The target is the bacterial putative septation protein SpoVG.

Target sequence: MEITDVRVRKLTNTGKMRALVSVTLDDAFVVHDIKVIEGEKGLFIAMPSRKASDGIFRDIAHPINTETRNIMQKLILDSYIKSLDEPDDVVTSSKEAEKVEVLV

Starting nanobody, numbered sequentially along the chain: EVQLVESGGGTVQPGGSLRLSCEVSGTDSGILSMGWDRQAPGKQRELVATIYFSGDKKYADSVKGRFAISRDKDKNTVYLEMNNLKPEDTAVYYCDVRYYGIGGWNLGRSWGQGTQVTVSS

In silico complex, binder last:
């Protein structure tokens, strides 16, 4: 299984959530709503999750082995820092801008 | 602790070439990006070039086609080949590294002490 695309939409002034991320697997399957969150000890990646009836949040998609987790984390962080090096509103509705604005 | 060792600066005439290098040590976790910023006297520091973990590269518009960034992953070393140098390229060049810490997602960034590049007739 290969990660074949990572898209990042930076968020501004939204508290601790810094970005929304989508990851495409094997050019065939996409996981939306991955989040880059600033916690007390730095940034972390949160997988898409749903609040269960008992009040506990549970991931609906996540890596299940260390190798996949590590490479996914590196690629997501790499894409996030690329987004920090770009202007926020590079993409326009009618012209040649190529900045990805929509991941969901 | 992350340590950065820069080398390769100097004085050249216009049209000349230099190669900068920066060796990164002191981290066991992950280097995400490696690159170069520069600051000329009386000007703000600007990004010159960056190479990302993915292998993608970014250059400032003023250096595209003249500068080439590359890295040696085995030695954690980034290189900047500067060709067709112009007087406006005169600046202190800083190695610029972003990384993440052990056990977490702490995004860190370090700059080197700087190396002088002077392009003068």
């Amino acid at each position: 299984m290969e990660i074949t695309d990572v898209r990042v939409r930076k968020l501004t002034n939204t508290g601790k959530m810094r970005a929304l991320v989508s990851v495409t697997l094997d050019d065939a399957f996409v996981v939306h709503d991955i989040k880059v969150i600033e916690g007390e000890k730095g940034l972390f990646i949160a997988m898409p999750s749903r609040k269960a009836s008992d009040g506990i949040f549970r991931d609906i998609a996540h890596p299940i082995n260390t190798e996949t987790r590590n490479i996914m984390q590196k690629l997501i962080l790499d894409s996030y820092i690329k987004s920090l090096d770009e202007p926020d509103d590079v993409v326009t509705s009618s012209k040649e801008a190529e900045k990805v604005e929509v991941l969901v | 602790e992350v340590q950065l060792v820069e080398s390769g600066g100097g004085t050249v005439q216009p049209g000349g070439s230099l190669r900068l290098s920066c060796e990164v040590s002191g981290t066991d976790s992950g280097i995400l990006s490696m690159g170069w910023d520069r600051q000329a006297p009386g000007k703000q520091r600007e990004l010159v070039a960056t190479i990302y973990f993915s292998g993608d590269k970014k250059y400032a518009d003023s250096v595209k086609g003249r500068f080439a960034i590359s890295r040696d992953k085995d030695k954690n070393t980034v290189y900047l080949e500067m060709n067709n140098l112009k007087p406006e390229d005169t600046a202190v060049y800083y190695c610029d590294v972003r990384y993440y810490g052990i056990g977490g997602w702490n995004l860190g960034r370090s700059w080197g002490q700087g190396t002088q590049v002077t392009v003068s007739s």

All structures and outcomes described here are computed predictions, and none has been checked by experiment.

## Trial 1: Ser54Asn/Trp105Pro

The binder's Ser54, in CDR2, hydrogen-bonded to target Asp78 and Lys82, while Trp105, in CDR3, lay against target Phe44, Ile45 and Gln73. Changing them to asparagine and proline was predicted to impair binding, so the starting design remained the parent. The variant could not be placed reliably on the target. Disturbed hydrogen bonds or the lost aromatic ring could have been responsible.

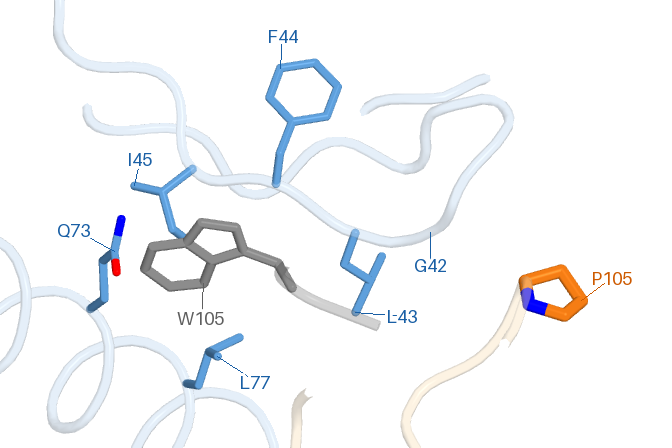
Trp105Pro laid onto the parent's pose near target Phe44, Ile45 and Gln73, with the old side chain gray, the new one orange and target residues blue. Only one of the repeated predictions is pictured each time, with dashes for its possible hydrogen bonds; a bond that most other predictions lack is treated as absent in the text.

## Trial 2: Arg98Tyr/Gly108Arg

In CDR3, Arg98 touched target Ile81 and formed a salt bridge with Asp85, whereas Gly108 had no steady contact. The double change was computed to be favorable and became the parent.

Tyr98 kept the Ile81 contact without the salt bridge, and Arg108 rested against target Lys41, hydrogen-bonding to its backbone. Nearby, binder Asn106 gained packing against target Lys41 and Gly42, and binder Leu107 formed a backbone-to-backbone hydrogen bond with target Leu43. CDR3 may have become better anchored, though neither change can be credited alone.

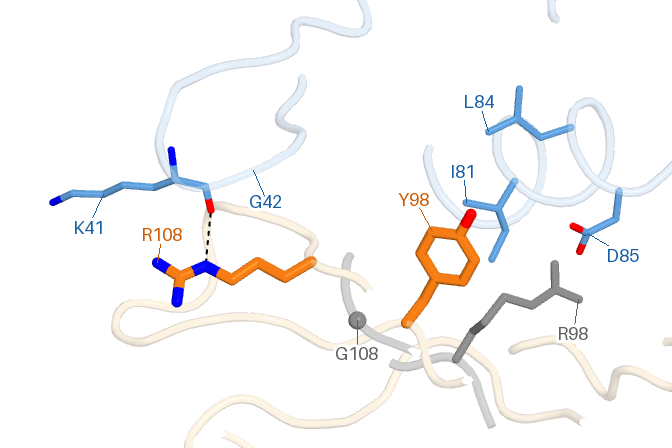
Arg98Tyr/Gly108Arg with target Lys41, Gly42, Ile81 and Asp85.

## Trial 3: Gly101Asp

Gly101 in CDR3 made no consistent contact with the target. Aspartate there was predicted to be neutral and was not kept. It only grazed target Lys41, probably too little for the opposite charges to matter.

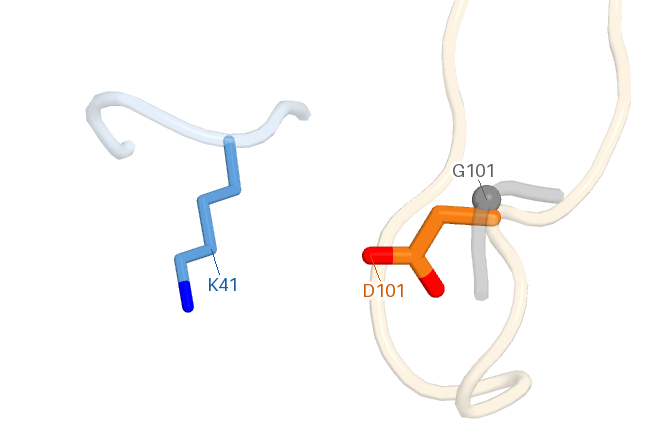
Gly101Asp with target Lys41.

## Trial 4: Lys58Tyr

The parent's Lys58, in CDR2, leaned on target Asp85. With tyrosine, the nanobody was expected to be a much weaker binder, and the change was dropped. No dependable binding geometry emerged. A flexible, positive side chain may suit this acidic patch better than a bulky ring.

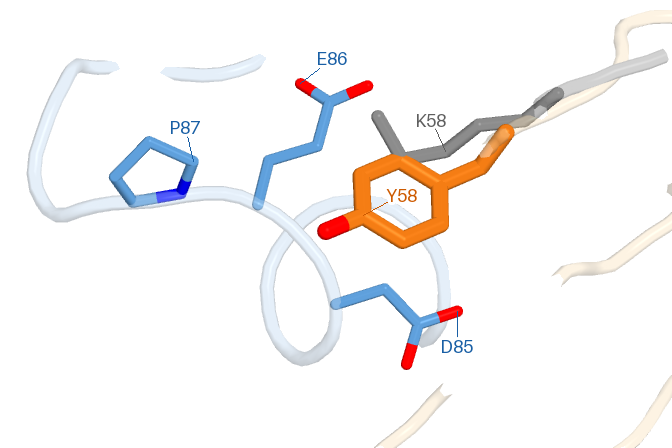
Lys58Tyr with target Asp85, Glu86 and Pro87.

## Trial 5: Trp105Arg

In the current parent, Trp105 of CDR3 packed against target Arg69. Replacing it with arginine was predicted to improve binding, and the change was carried forward. Arg105 sat close to that same target arginine. Since like charges ordinarily repel, the contacts do not explain the gain.

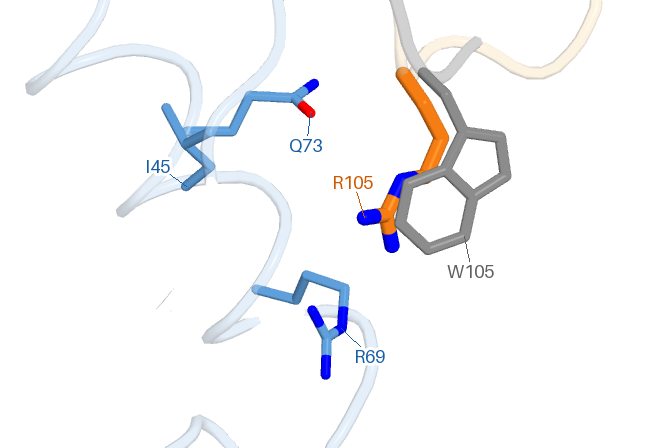
Trp105Arg with target Ile45, Arg69 and Gln73.

## Trial 6: Tyr100Arg/Leu107His

Tyr100 in CDR3 covered Gln73, Lys74 and Leu77 on a target helix. Binder Leu107 touched target Leu43 and Leu77, besides making its backbone hydrogen bond. Together the changes were predicted to be strongly deleterious, and the parent stayed. The variant's position on the target was uncertain. Polar replacements plausibly matched the target's leucines poorly, but their separate effects are unknown.

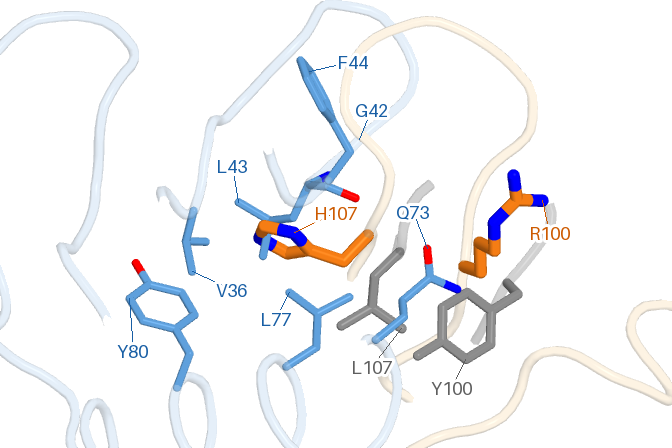
Tyr100Arg/Leu107His superimposed on the parent's pose, with target Leu43, Gln73 and Leu77.

## Trial 7: Asp56Leu

Asp56 in CDR2 lay against target Lys82 and formed a salt bridge with it. Leucine was computed to be highly unfavorable and was discarded. There was no reliable complex to inspect, but leucine is uncharged, so loss of the salt bridge is a likely cause.

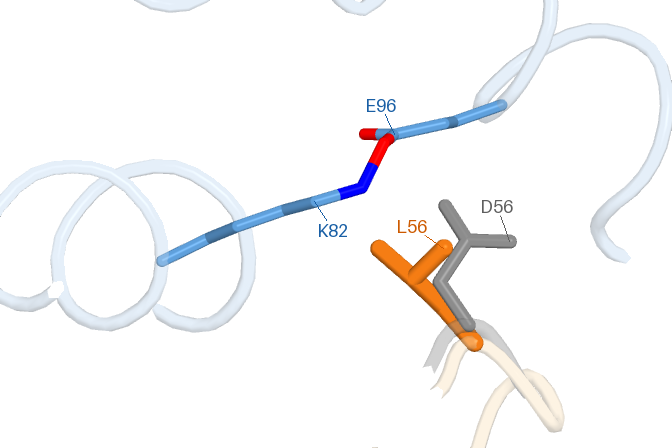
Asp56Leu laid onto the parent's pose, with target Lys82 and Glu96.

## Trial 8: Tyr100Lys

This trial changed only Tyr100, the CDR3 ring resting on target Gln73, Lys74 and Leu77. Lysine was predicted to impair binding severely, so tyrosine remained. The variant found no convincing placement. Lysine lacks a flat packing surface and would bring positive charge near target Lys74, either of which could have hurt.

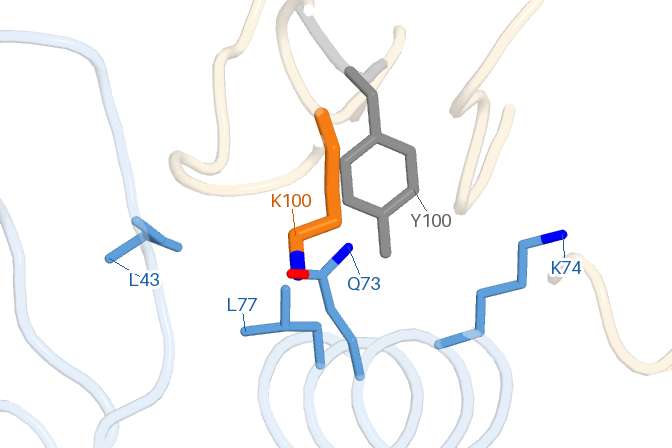
Tyr100Lys overlaid on the parent's pose, with target Gln73, Lys74 and Leu77.

## Trial 9: Asn106Asp

Asn106 in CDR3 sat against the target loop at Lys41 and Gly42. Its acidic counterpart was predicted to be deleterious and was not adopted. Asp106 touched the same residues, and binder Leu107 added a contact with target Ile81, so the contacts leave the loss unexplained. No salt bridge appeared despite the neighboring lysine.

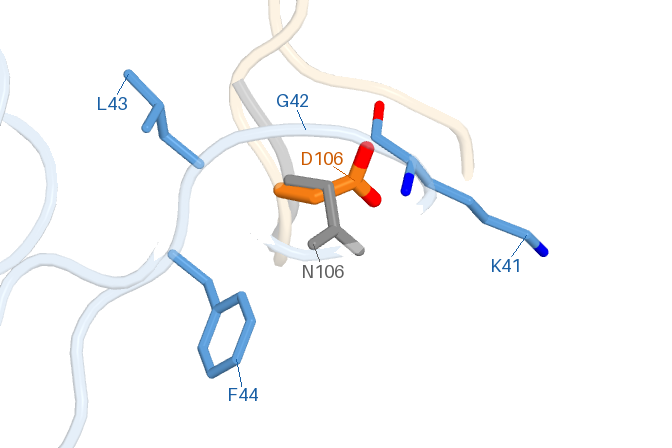
Asn106Asp with target Lys41, Gly42, Leu43 and Phe44.

## Trial 10: Lys58His

Histidine replaced the CDR2 lysine that touched target Asp85. The result was expected to be a weaker binder, leaving the parent in place.

His58 kept that contact and hydrogen-bonded to the Asp85 backbone. Binder Asn106 also gained a hydrogen bond to the backbone of target Gly42, and binder Leu107 reached target Ile81. Histidine, like tyrosine, is mostly uncharged at neutral pH, so losing positive charge near target Asp85 and Glu86 may have outweighed these additions.

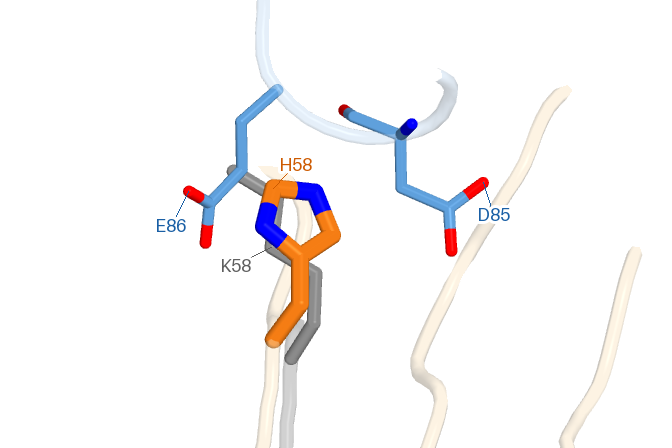
Lys58His with target Asp85 and Glu86.

## Trial 11: Phe53Met

Phe53 in CDR2 nestled among Ile71, Lys74, Leu75 and Asp78 of the target helix, with a backbone hydrogen bond to Asp78. Methionine was computed to be very unfavorable and was rejected. No trustworthy arrangement of the two proteins resulted. Although hydrophobic, a flexible methionine probably could not replace the broad, rigid ring.

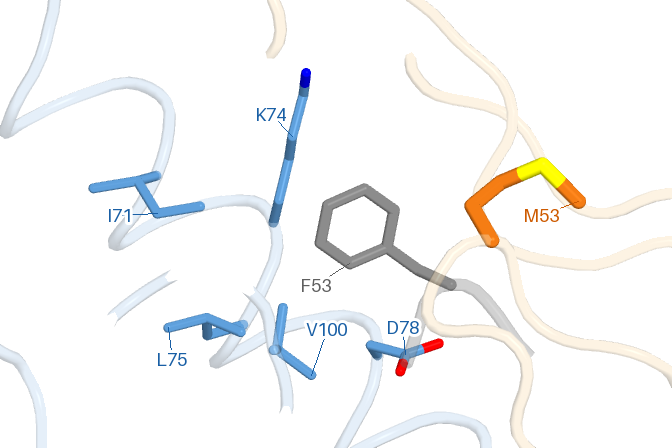
Phe53Met laid onto the parent's pose, with target Ile71, Lys74, Leu75 and Asp78.

## Trial 12: Gly104Tyr

The backbone of Gly104 in CDR3 hydrogen-bonded to target Gln73. Tyrosine was predicted to impair binding, and glycine stayed. Tyr104 lost that bond and touched target Lys41 instead, while binder Asn106 gained a hydrogen bond to the backbone of target Gly42. Glycine may allow a loop shape that a larger residue cannot easily adopt.

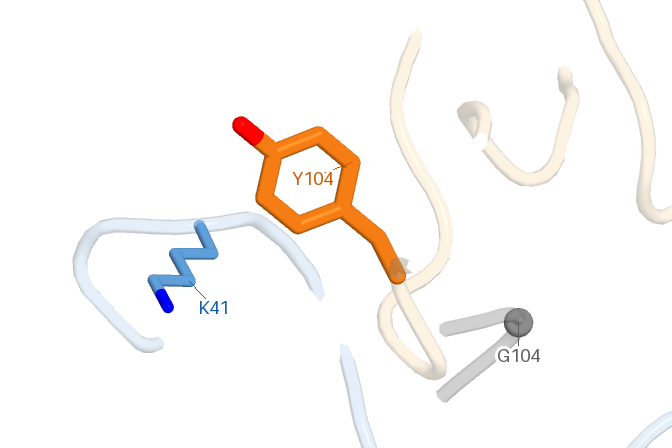
Gly104Tyr with target Lys41.

## Trial 13: Tyr100Phe

This change removed the hydroxyl from the CDR3 ring lying on target Gln73, Lys74 and Leu77. It was predicted to be strongly beneficial, and the variant became the parent. Phe100 touched the same residues, so new contacts do not account for the gain. Perhaps the ring kept its packing while avoiding the cost of partly burying a polar group.

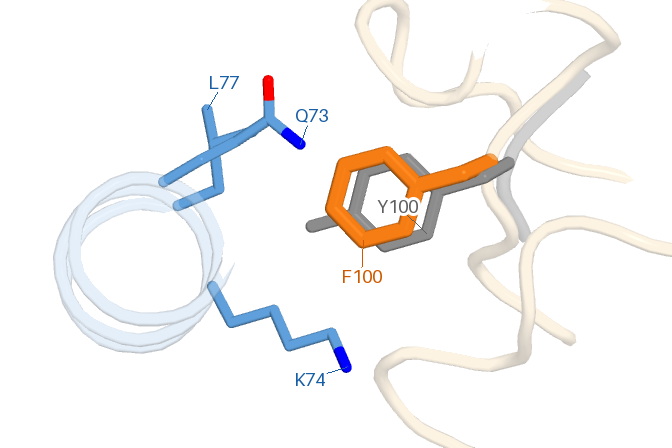
Tyr100Phe with target Gln73, Lys74 and Leu77.

## Trial 14: Asn106Pro

Binder Asn106 still rested on target Lys41 and Gly42. Proline was computed to be markedly unfavorable and was not retained. Its contacts were unchanged, which suggests a backbone effect: proline restricts the chain and has no amide hydrogen, and here it directly preceded Leu107, the binder's backbone link to the target strand.

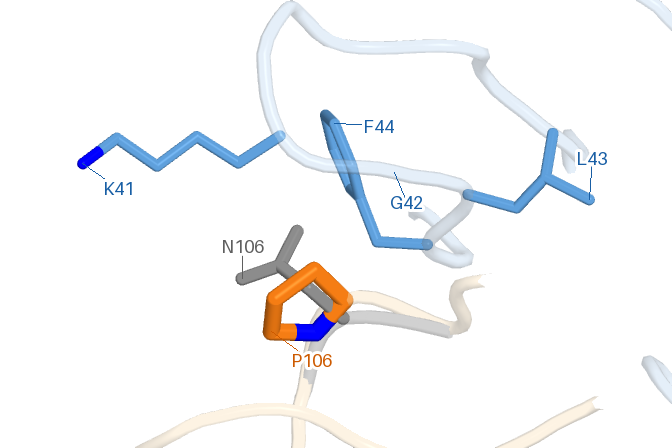
Asn106Pro with target Lys41, Gly42, Leu43 and Phe44.

## Trial 15: Asn106Tyr

Tyrosine next replaced the same asparagine beside target Lys41 and Gly42. The change was predicted to be neutral, and the parent was kept. Tyr106 preserved both contacts and also reached target Phe44. There was apparently room for a ring, but little to gain from it.

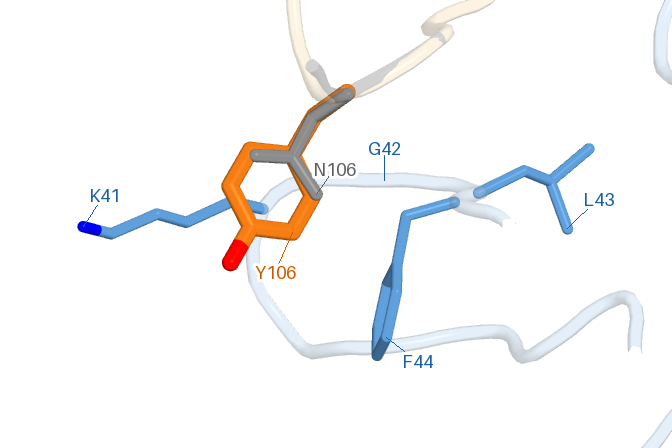
Asn106Tyr with target Lys41, Gly42 and Phe44.

## Trial 16: Tyr98Arg/Arg105Pro

In CDR3, Tyr98 touched target Ile81, and Arg105 lay near target Arg69. Restoring arginine at 98 while placing proline at 105 was predicted to be deleterious, so neither was kept.

Arg98 held on to Ile81 and recovered the salt bridge with target Asp85, while Pro105 merely brushed target Leu43, Phe44, Gln73 and Leu77. Binder Leu32 gained contact with Ile81 and binder Asn106 bonded to the target's Gly42 backbone, but binder Gly104 lost its hydrogen bond to Gln73. Proline may have distorted the loop, although it was never tested alone at this position.

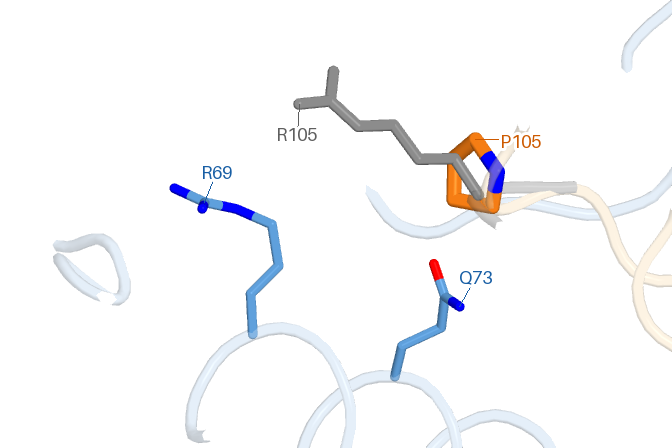
Arg105Pro with target Arg69 and Gln73.

## Trial 17: Ser54Ala/Phe100Ile

Binder Ser54 hydrogen-bonded to target Asp78 and Lys82, and binder Phe100 spanned target Gln73, Lys74 and Leu77. The double variant was expected to be a weaker binder and was set aside.

Ala54 retained only the backbone bond to Asp78, and Ile100 reached only Gln73. Binder Leu32 shifted from target Asp78 to Ile81, binder Asp56 came near the like-charged Asp78, and binder Asn106 gained a hydrogen bond to the target's Gly42 backbone. Losing either the hydroxyl or the ring could explain the decline.

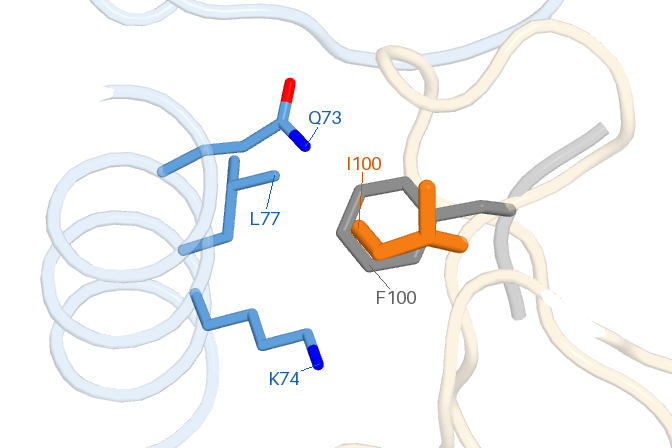
Phe100Ile with target Gln73, Lys74 and Leu77.

## The resulting design

The best design came from trial 13 and carried Arg98Tyr/Tyr100Phe/Trp105Arg/Gly108Arg. It was expected to be a much stronger binder than the starting nanobody, and its interface was modelled with confidence.

Final sequence: EVQLVESGGGTVQPGGSLRLSCEVSGTDSGILSMGWDRQAPGKQRELVATIYFSGDKKYADSVKGRFAISRDKDKNTVYLEMNNLKPEDTAVYYCDVYYFGIGGRNLRRSWGQGTQVTVSS

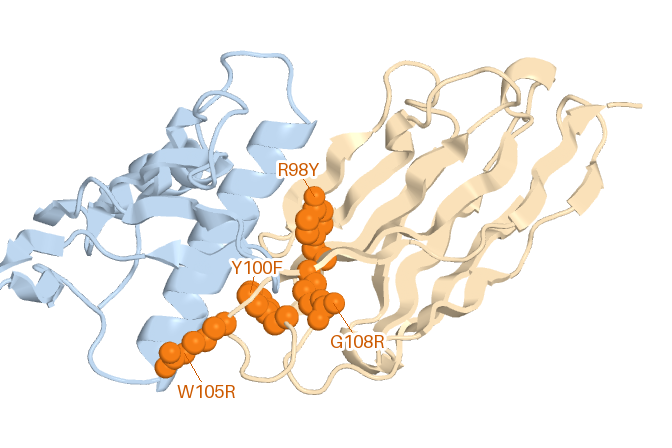
The final complex, with the target pale blue, the binder pale orange and side chains that differ from the start shown as orange spheres.

## What SpoVG wants from a binder

The predictions favor aromatic packing along the target helix from Ile71 to Asp85. Phenylalanine was preferred at binder positions 53 and 100, with Leu32, Tyr52 and Tyr98 covering more of that helix. Around this core they favor matched polar partners: binder Ser54 for target Asp78 and Lys82, an acid at 56 for Lys82, and lysine at 58 beside Asp85.

At target Lys41 to Leu43, the favored CDR3 used Leu107 for packing and backbone pairing, along with Arg108, whose predicted benefit was seen only together with Tyr98. Glycine was preferred at binder position 104, and arginine at 105 for unclear reasons, while 106 accepted asparagine or tyrosine.

In the binder, the predictions argue against lysine at 100, methionine at 53, leucine at 56, rings at 58, and aspartate or proline at 106. Proline at 105 is also suspect. Extra contacts alone were a poor guide, since several variants gained them and were still predicted to bind more weakly.